A nanobody against a C-type lysozyme inhibitor domain protein

The starting design was a 116-residue nanobody (VHH) directed at a C-type lysozyme inhibitor domain-containing protein from Halieaceae.

Target sequence: MKRTLLLLLAISIAACATGTDPAVTASAIDDFQPDARPTAKTMVYECDDAEFITRVGPGEMALWFEDRYLILSQVRAASGTKYQEGDVVFWSKGDQVIFSAAGVRYANCQINHVRAPWEDARRRGVDFRAVGNEPGWHLEVRGDQHLLFVGDYGATKIMFSNVHTTEDREQLHYLSQDDDNSINVTVIESACIDTMKGDQFPYNVQVQLNDRNYQGCGRTLDHPWE

Starting nanobody: EVQLVESGGGLVQAGGSLGLSCSASGLTFPIVSSGWYRQAPGKQREFVARILLGRLKDYADTVKGRFTISRDNAKNTVYLQMNSLKPEDTAVYYCSSKDSSGNLYWGQGTLVTVSS

Folding the sequences together gives this model.
């Protein structure tokens, strides 16, 4: 099944390049190839006495649980979707999730929708992520060459492929433009509180997208392994 | 061949301080992100601190206010200053770096032991 989001195509910004323009083919979709690989979903499950993180791919599930990293294979089930490797079982049926490992069955597993986007971004190689409210927006920077902005509760989605960075004593700026848009992201080292859940972030983030301004909080990310 | 080499580990009393460094050599692409991770015996490796573009820093909650990450771009060296050390900080400390092409590198680790 192919989902093609025809938004932005092959847009290069030369204004930020210093000596080289790492021409990233600007694809308007996250899976632009004809059989675009399914977007891996990262879920954070919190159970009564445990938590685990999953990332589903074709026929398999990556699982992070306590000090273990496992790849579970999809197996046949009478209903729902089941993944298994040895004594580790994940089984989703309707609204119910069954998780067991090492002879223990974990109860009342629920998805933490607040953490999931952050853990997903981390596993996609995002280096910096920021979020804001009213209107809802987020932005993600991967390397110093890719910047995704999603704003206005999803109505605006722009990928920038040639990102220039500058800094002064107190601030870092991500700068980019394409034929239709320009963006200046200012990152300020100052405690920032996300009013939706009271989380503290080390950075205030200001976004100027064309003539519009957005305010929010951000932090750095990494994927701890390969 | 890219190599990351940690140094500065050792034995220190609780409440003391220790500075770690991690030097990179053999780079083809510039480093854009560096971090420190630690692994205590029998435990999973955990995040300690990260510095992006030599500027943006983040820390694990357990070390905030006590540890400071910094980077010297001219020397391709990242540092971890550890203050107010506790016995639970005892671990092998690994540095990692990611270059502008997305390649990830790890050091071999340096042992930090914090005695009571």
């Amino acid at each position: 099944m192919k989902r093609t989001l025809l938004l932005l195509l092959a847009i290069s910004i030369a204004a930020c390049a210093t000596g080289t323009d790492p021409a990233v083919t600007a694809s308007a979709i996250d899976d632009f190839q004809p059989d675009a690989r399914p977007t891996a979903k990262t879920m954070v499950y919190e159970c009564d006495d445990a938590e685990f993180i999953t990332r589903v791919g074709p026929g398999e599930m990556a699982l992070w649980f306590e000090d273990r990293y496992l790849i579970l294979s999809q197996v046949r089930a009478a209903s729902g979707t089941k993944y298994q490797e040895g004594d580790v079982v994940f089984w989703s049926k309707g609204d119910q999730v069954i998780f067991s490992a090492a002879g223990v069955r974990y109860a009342n597993c629920q998805i933490n929708h607040v953490r999931a986007p952050w853990e997903d971004a981390r596993r996609r190689g995002v280096d910096f992520r920021a979020v804001g409210n009213e209107p809802g927006w987020h932005l993600e920077v991967r390397g110093d060459q890719h910047l995704l902005f999603v704003g206005d509760y999803g109505a605006t989605k722009i990928m920038f492929s040639n990102v220039h960075t500058t800094e002064d004593r107190e601030q870092l700026h991500y700068l980019s433009q394409d034929d239709d848009n320009s963006i200046n992201v200012t990152v300020i080292e100052s405690a920032c509180i996300d009013t939706m859940k009271g989380d503290q972030f080390p950075y205030n983030v200001q976004v100027q997208l064309n003539d519009r301004n957005y305010q929010g909080c951000g932090r750095t990310l990494d994927h701890p392994w390969e | 061949e890219v190599q990351l080499v940690e140094s500065g580990g050792g034995l220190v009393q609780a409440g003391g301080s220790l500075g770690l460094s991690c030097s990179a050599s053999g780079l083809t692409f510039p480093i854009v992100s560096s971090g420190w991770y630690r692994q205590a015996p029998g435990k999973q490796r955990e995040f300690v601190a990260r510095i992006l573009l030599g500027r943006l820093k983040d820390y694990a909650d357990t070390v905030k206010g006590r540890f400071t990450i910094s980077r010297d771009n001219a020397k391709n060296t990242v540092y971890l200053q550890m203050n107010s050390l506790k016995p639970e900080d005892t671990a092998v400390y690994y540095c990692s770096s990611k270059d502008s092409s997305g390649n990830l590198y790890w050091g071999q680790g340096t042992l930090v032991t914090v005695s009571s």

Numbering runs sequentially along each chain, without an antibody scheme. All structures and binding outcomes here were predicted by computer, and none was measured.

The nanobody sat mainly on its second complementarity-determining region, CDR2, which covered the target's hydrophobic Phe128, Leu172, Tyr174, Val187 and Tyr203 and the more polar stretch from Arg219 to Asp222. CDR3 reached target Asp127, while the binder's framework residues Tyr37 and Trp106 rested on target Pro224. Each trial was compared with the reference, the best design up to that point.

The first trial, Lys98→Tyr/Ser100→Gly, altered CDR3. Lys98 had formed a salt bridge with target Asp127 and a hydrogen bond to the Gly125 backbone, while Ser100 only grazed target Gln145. The variant greatly underperformed in silico and could not be placed reliably. Loss of the charge pair was a plausible cause, although neither substitution was tested alone.

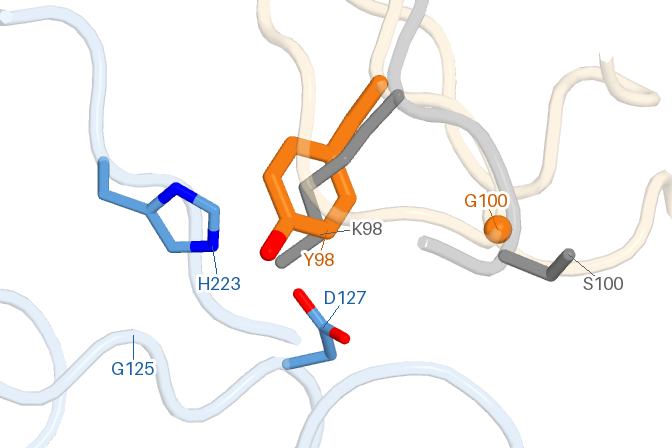
Lys98→Tyr/Ser100→Gly near target Gly125, Asp127 and His223, with old side chains gray, new ones orange and target residues blue. Each close-up shows one of several predicted models, with close polar atoms joined by dashes; a bond that most other predictions lack is treated as absent in the text.

Arg50→Met/Leu56→Phe changed CDR2. Arg50 had hydrogen-bonded to target Thr220 and Leu221 and paired with Asp222, and Leu56 had nestled among target Phe128, Leu172, Val187, Tyr203 and Thr220. The pair was predicted to weaken binding sharply. Met50 kept the same neighbors without the polar bonds, Phe56 lost target Phe128 and Thr220, and the framework lost contact with target Pro224. New packing on target Asp222 and His223 apparently could not compensate.

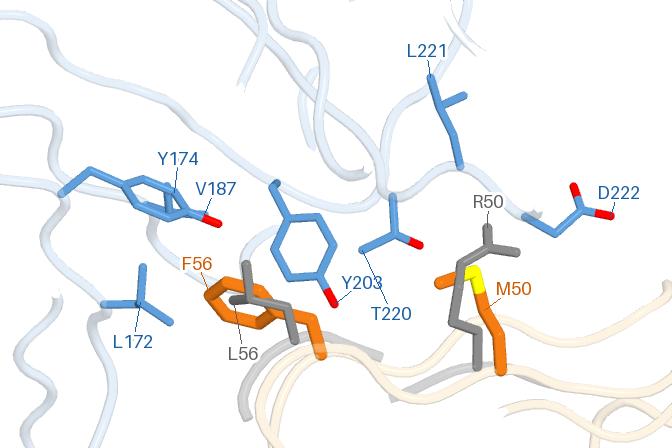
Arg50→Met/Leu56→Phe with target Leu172, Val187, Tyr203, Thr220 and Asp222.

Arg50→Gly/Leu52→Lys/Leu56→Val replaced the same two residues along with Leu52, which had lain against target Asp127 and Thr220. This was computed to be highly unfavorable, and no dependable pose emerged. Removing the arginine and shortening Leu56 may have cost both hydrogen bonds and hydrophobic burial.

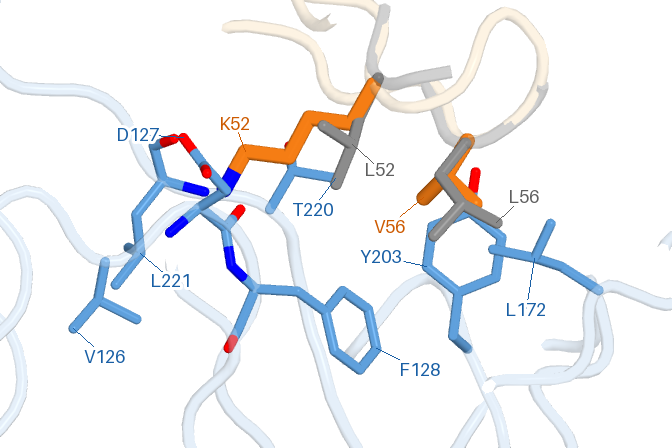
Leu52→Lys/Leu56→Val superimposed on the earlier pose, with target Asp127, Phe128, Leu172 and Thr220.

In Leu52→Gln/Arg55→Glu, that leucine was exchanged together with an arginine that had bonded to the backbone of target Asp168 and Arg169 and touched Glu170. The variant underperformed by a wide margin in silico, leaving its placement uncertain. A new carboxylate beside this acidic stretch may have been repelled, though the missing leucine could also have mattered.

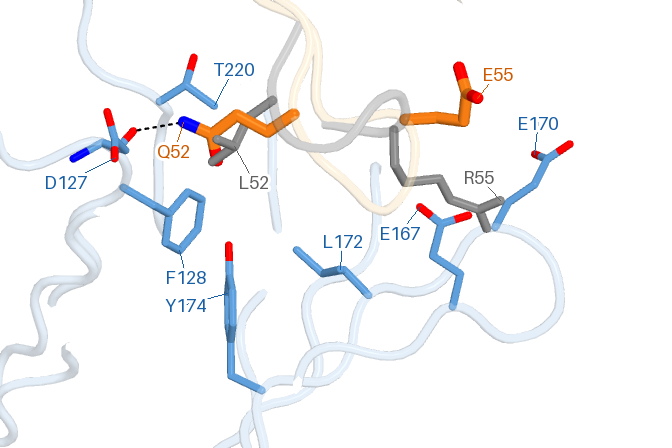
Leu52→Gln/Arg55→Glu near target Asp127, Glu167, Glu170 and Thr220.

Asp58→Met was made alone. The aspartate had formed a salt bridge with target Arg219 and a hydrogen bond to the Thr220 backbone. Binding was predicted to weaken greatly. No credible complex resulted, probably because methionine cannot reproduce a carboxylate's interactions.

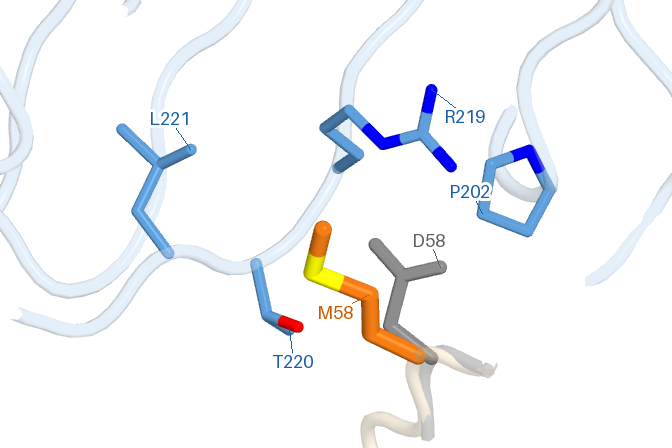
Asp58→Met overlaid on the earlier pose, with target Pro202, Arg219 and Thr220.

Asp58→Val exchanged the same partner of target Arg219 for a short, branched side chain. It was computed to be very unfavorable and gave no settled pose. The similar result with two different shapes suggested that the missing carboxylate was responsible.

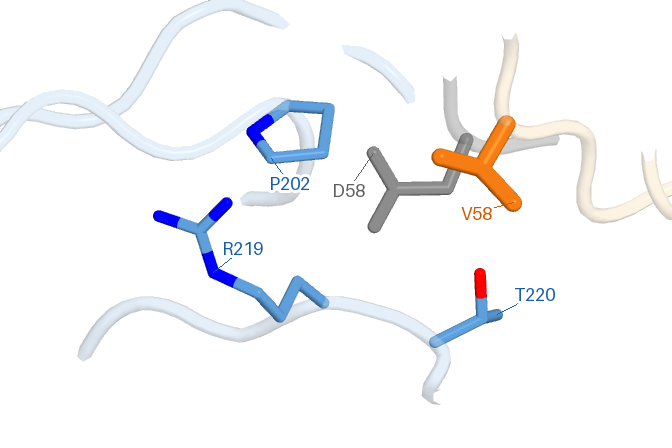
Asp58→Val beside target Pro202, Arg219 and Thr220.

Leu53→Phe enlarged a residue that had touched target Leu172 and Tyr174. The variant underperformed in silico, though less severely than the preceding ones. The ring kept target Tyr174 but traded Leu172 for Thr165, and binder Arg55 lost its bond to the target Asp168 backbone. The added bulk may have shifted the loop.

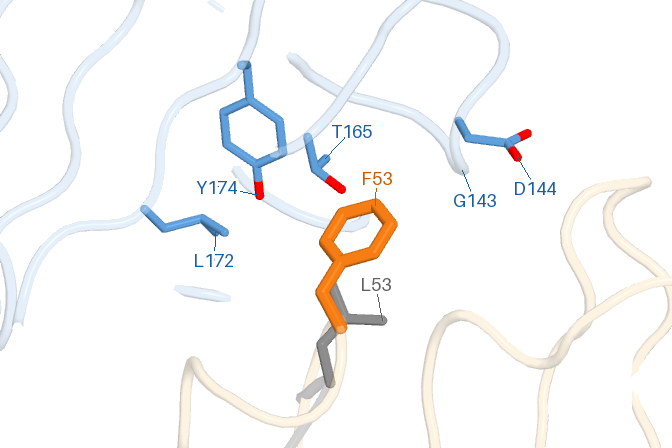
Leu53→Phe among target Thr165, Leu172 and Tyr174.

Arg55→Glu/Lys57→Tyr/Lys98→Gln replaced three basic residues. Arg55 had met the target's acidic stretch, Lys57 had bonded through its backbone to target Tyr203, and Lys98 had paired with target Asp127. The combination was predicted to weaken binding severely, and its geometry was unresolved. So large a shift toward negative charge probably suited these acidic surroundings poorly.

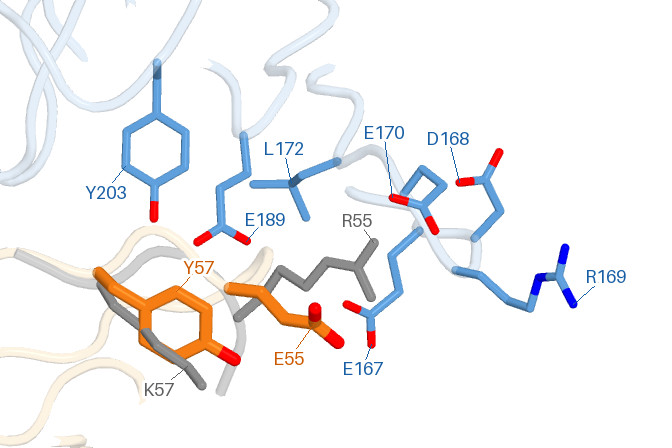
Arg55→Glu/Lys57→Tyr superimposed on the earlier pose, with target Asp168, Glu170 and Tyr203.

Arg50→Phe/Leu52→Ser/Leu53→Phe altered the contacts with target Thr220 to Asp222, Asp127, Leu172 and Tyr174. In silico it underperformed heavily, with no reliable orientation. Since Phe53 alone had cost less, losing the arginine's bonds or the packing of Leu52 probably added to the penalty.

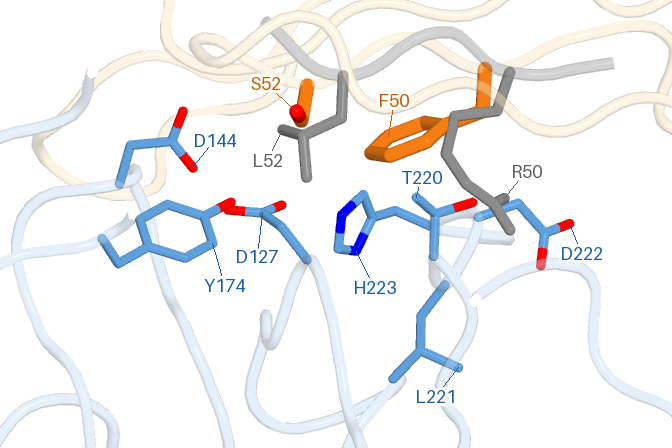
Arg50→Phe/Leu52→Ser near target Asp127, Thr220, Leu221 and Asp222.

Asp58→Glu lengthened by one methylene the side chain facing target Arg219 and Thr220. It outperformed the starting design in silico and became the reference. Glu58 lay against target Pro202, Tyr203 and Arg219 and hydrogen-bonded to both the backbone and side chain of Thr220, while binder Arg50 lost its bond to target Leu221. The longer reach seemed to add packing while keeping a carboxylate available for polar contacts.

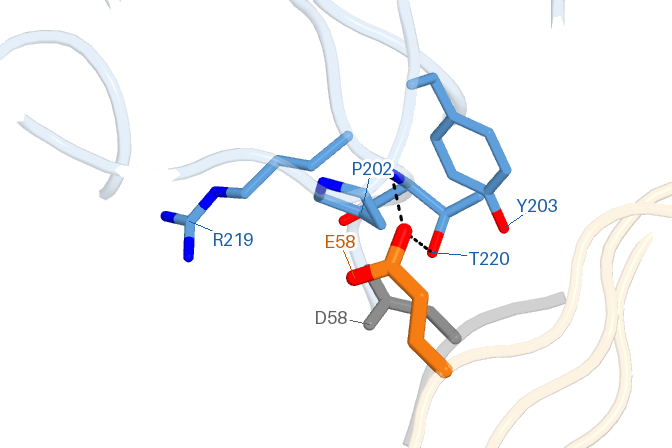
Asp58→Glu with target Pro202, Tyr203, Arg219 and Thr220.

Ser33→Asn/Leu53→Ile/Leu104→His spanned all three CDRs. Ser33 had lacked a consistent partner, Leu53 had contacted target Leu172 and Tyr174, and Leu104 had only brushed target Pro224. The set was computed to be favorable and was carried forward with Glu58. Asn33 hydrogen-bonded to target Asp127 and the Leu221 backbone, and His104 bonded to target Asp222 and leaned on Pro224. Ile53 merely skimmed target Glu167, and binder Tyr37 and Arg50 gave up their polar links to target Asp222. The new hydrogen bonds may have outweighed these losses, but no single substitution could be credited.

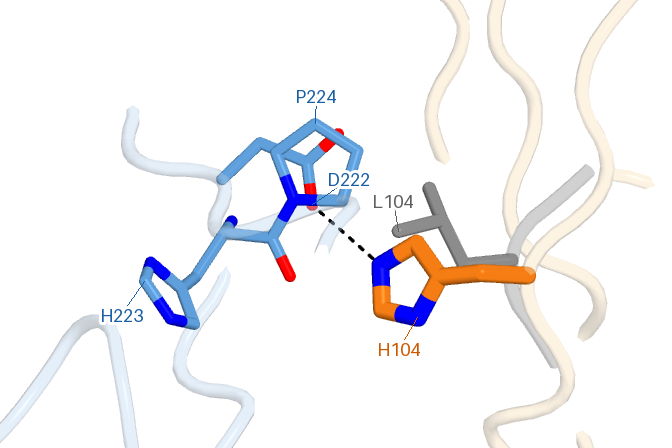
Leu104→His beside target Asp222, His223 and Pro224.

Ser96→Gln enlarged a CDR3 residue that had scarcely reached target Pro224. A large weakening of binding was predicted. Gln96 found no stable partner, and although binder Tyr37 regained its bond to target Asp222, binder Asn33, Tyr37 and His104 lost their packing on target Asp222, Trp225 and Pro224, respectively. The longer side chain may have displaced its neighbors.

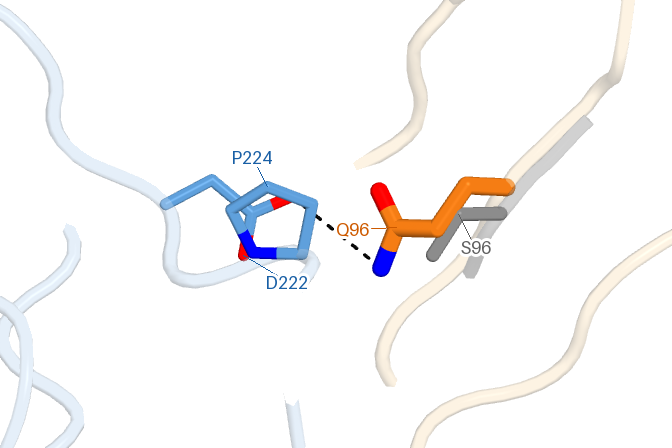
Ser96→Gln near target Asp222 and Pro224.

Glu58→Ile replaced a residue that, in the current reference, formed a salt bridge with target Arg219, bonded to Thr220 and touched Pro202. The substitution was computed to be strongly unfavorable and yielded no trustworthy pose. As with methionine and valine, hydrophobic surface appeared unable to stand in for the carboxylate.

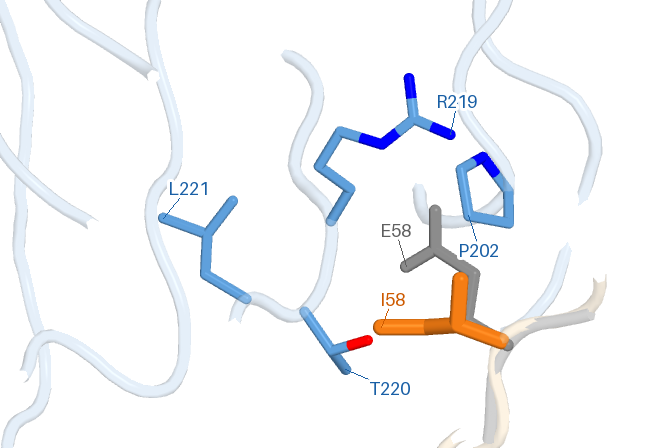
Glu58→Ile overlaid on the earlier pose, with target Pro202, Arg219 and Thr220.

Gly54→Ser/Lys57→Met changed a glycine in marginal contact with target Glu167 and Leu172, and the lysine whose backbone bonded to target Tyr203. The pair was predicted to strengthen binding and joined the reference. Ser54 settled against target Leu172 and hydrogen-bonded to Tyr174, which binder Leu56 now also touched. Met57 kept the backbone bond, while binder Arg55 lost a salt bridge with target Glu167. A closer fit around target Tyr174 was a likely explanation, though the two substitutions were not separated.

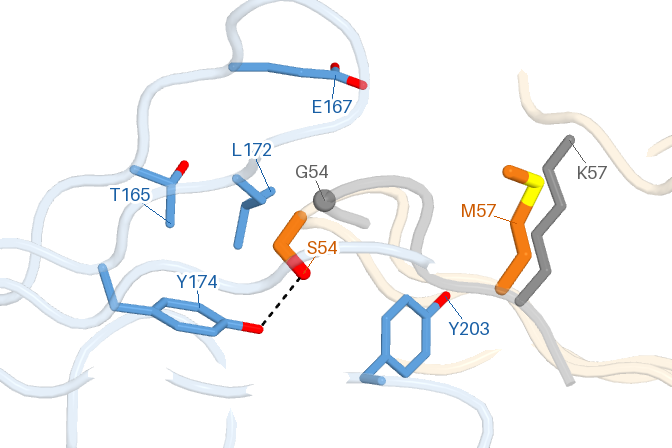
Gly54→Ser/Lys57→Met with target Glu167, Leu172, Tyr174 and Tyr203.

Arg50→Tyr/Leu52→Pro removed an arginine that still bonded to target Thr220, despite lying near the like charge of target Arg122, and the leucine against target Asp127 and Thr220. The variant greatly underperformed the reference in silico and had no well-defined pose. Any relief of repulsion was presumably outweighed by lost contacts or by proline distorting the backbone.

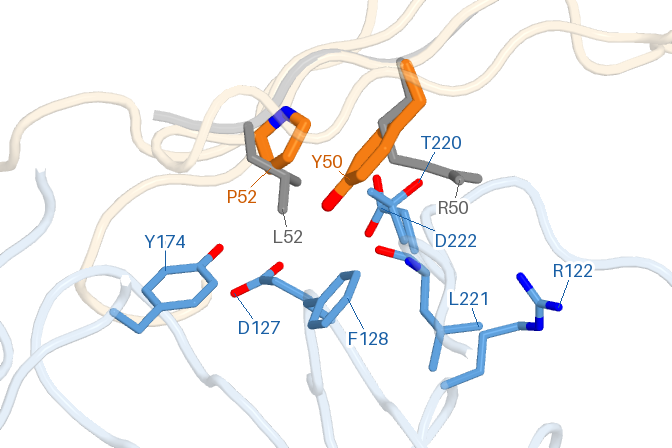
Arg50→Tyr/Leu52→Pro superimposed on the earlier pose, with target Arg122, Asp127, Thr220 and Asp222.

The best design overall carried Ser33→Asn/Leu53→Ile/Gly54→Ser/Lys57→Met/Asp58→Glu/Leu104→His and far outperformed the starting nanobody in silico.

Final nanobody: EVQLVESGGGLVQAGGSLGLSCSASGLTFPIVNSGWYRQAPGKQREFVARILISRLMEYADTVKGRFTISRDNAKNTVYLQMNSLKPEDTAVYYCSSKDSSGNHYWGQGTLVTVSS

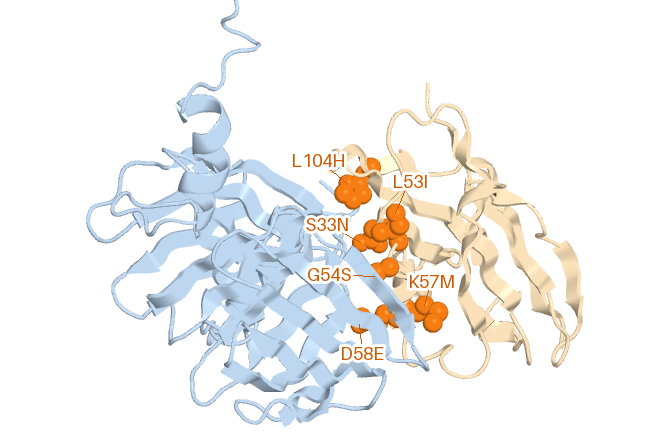
The final complex, with the target pale blue, the binder pale orange and the side chains that differ from the start as orange spheres.

For this target, the predictions favor a binder anchored through CDR2. The clearest preference is a carboxylate at binder position 58, facing target Arg219 and Thr220, with glutamate ahead of aspartate. They also favor keeping the binder's Arg50 for hydrogen bonds to target Thr220, its Leu52 and Leu56 for aliphatic packing, and its Lys98 opposite target Asp127, although these were changed only in combinations. With the same caution, they favor hydrogen-bonding side chains around that core: binder Asn33 toward target Asp127, Ser54 toward target Tyr174 and His104 toward target Asp222. They disfavor a hydrophobic residue at binder position 58, added bulk such as phenylalanine at 53 or glutamine at 96, and probably negative charge at 55.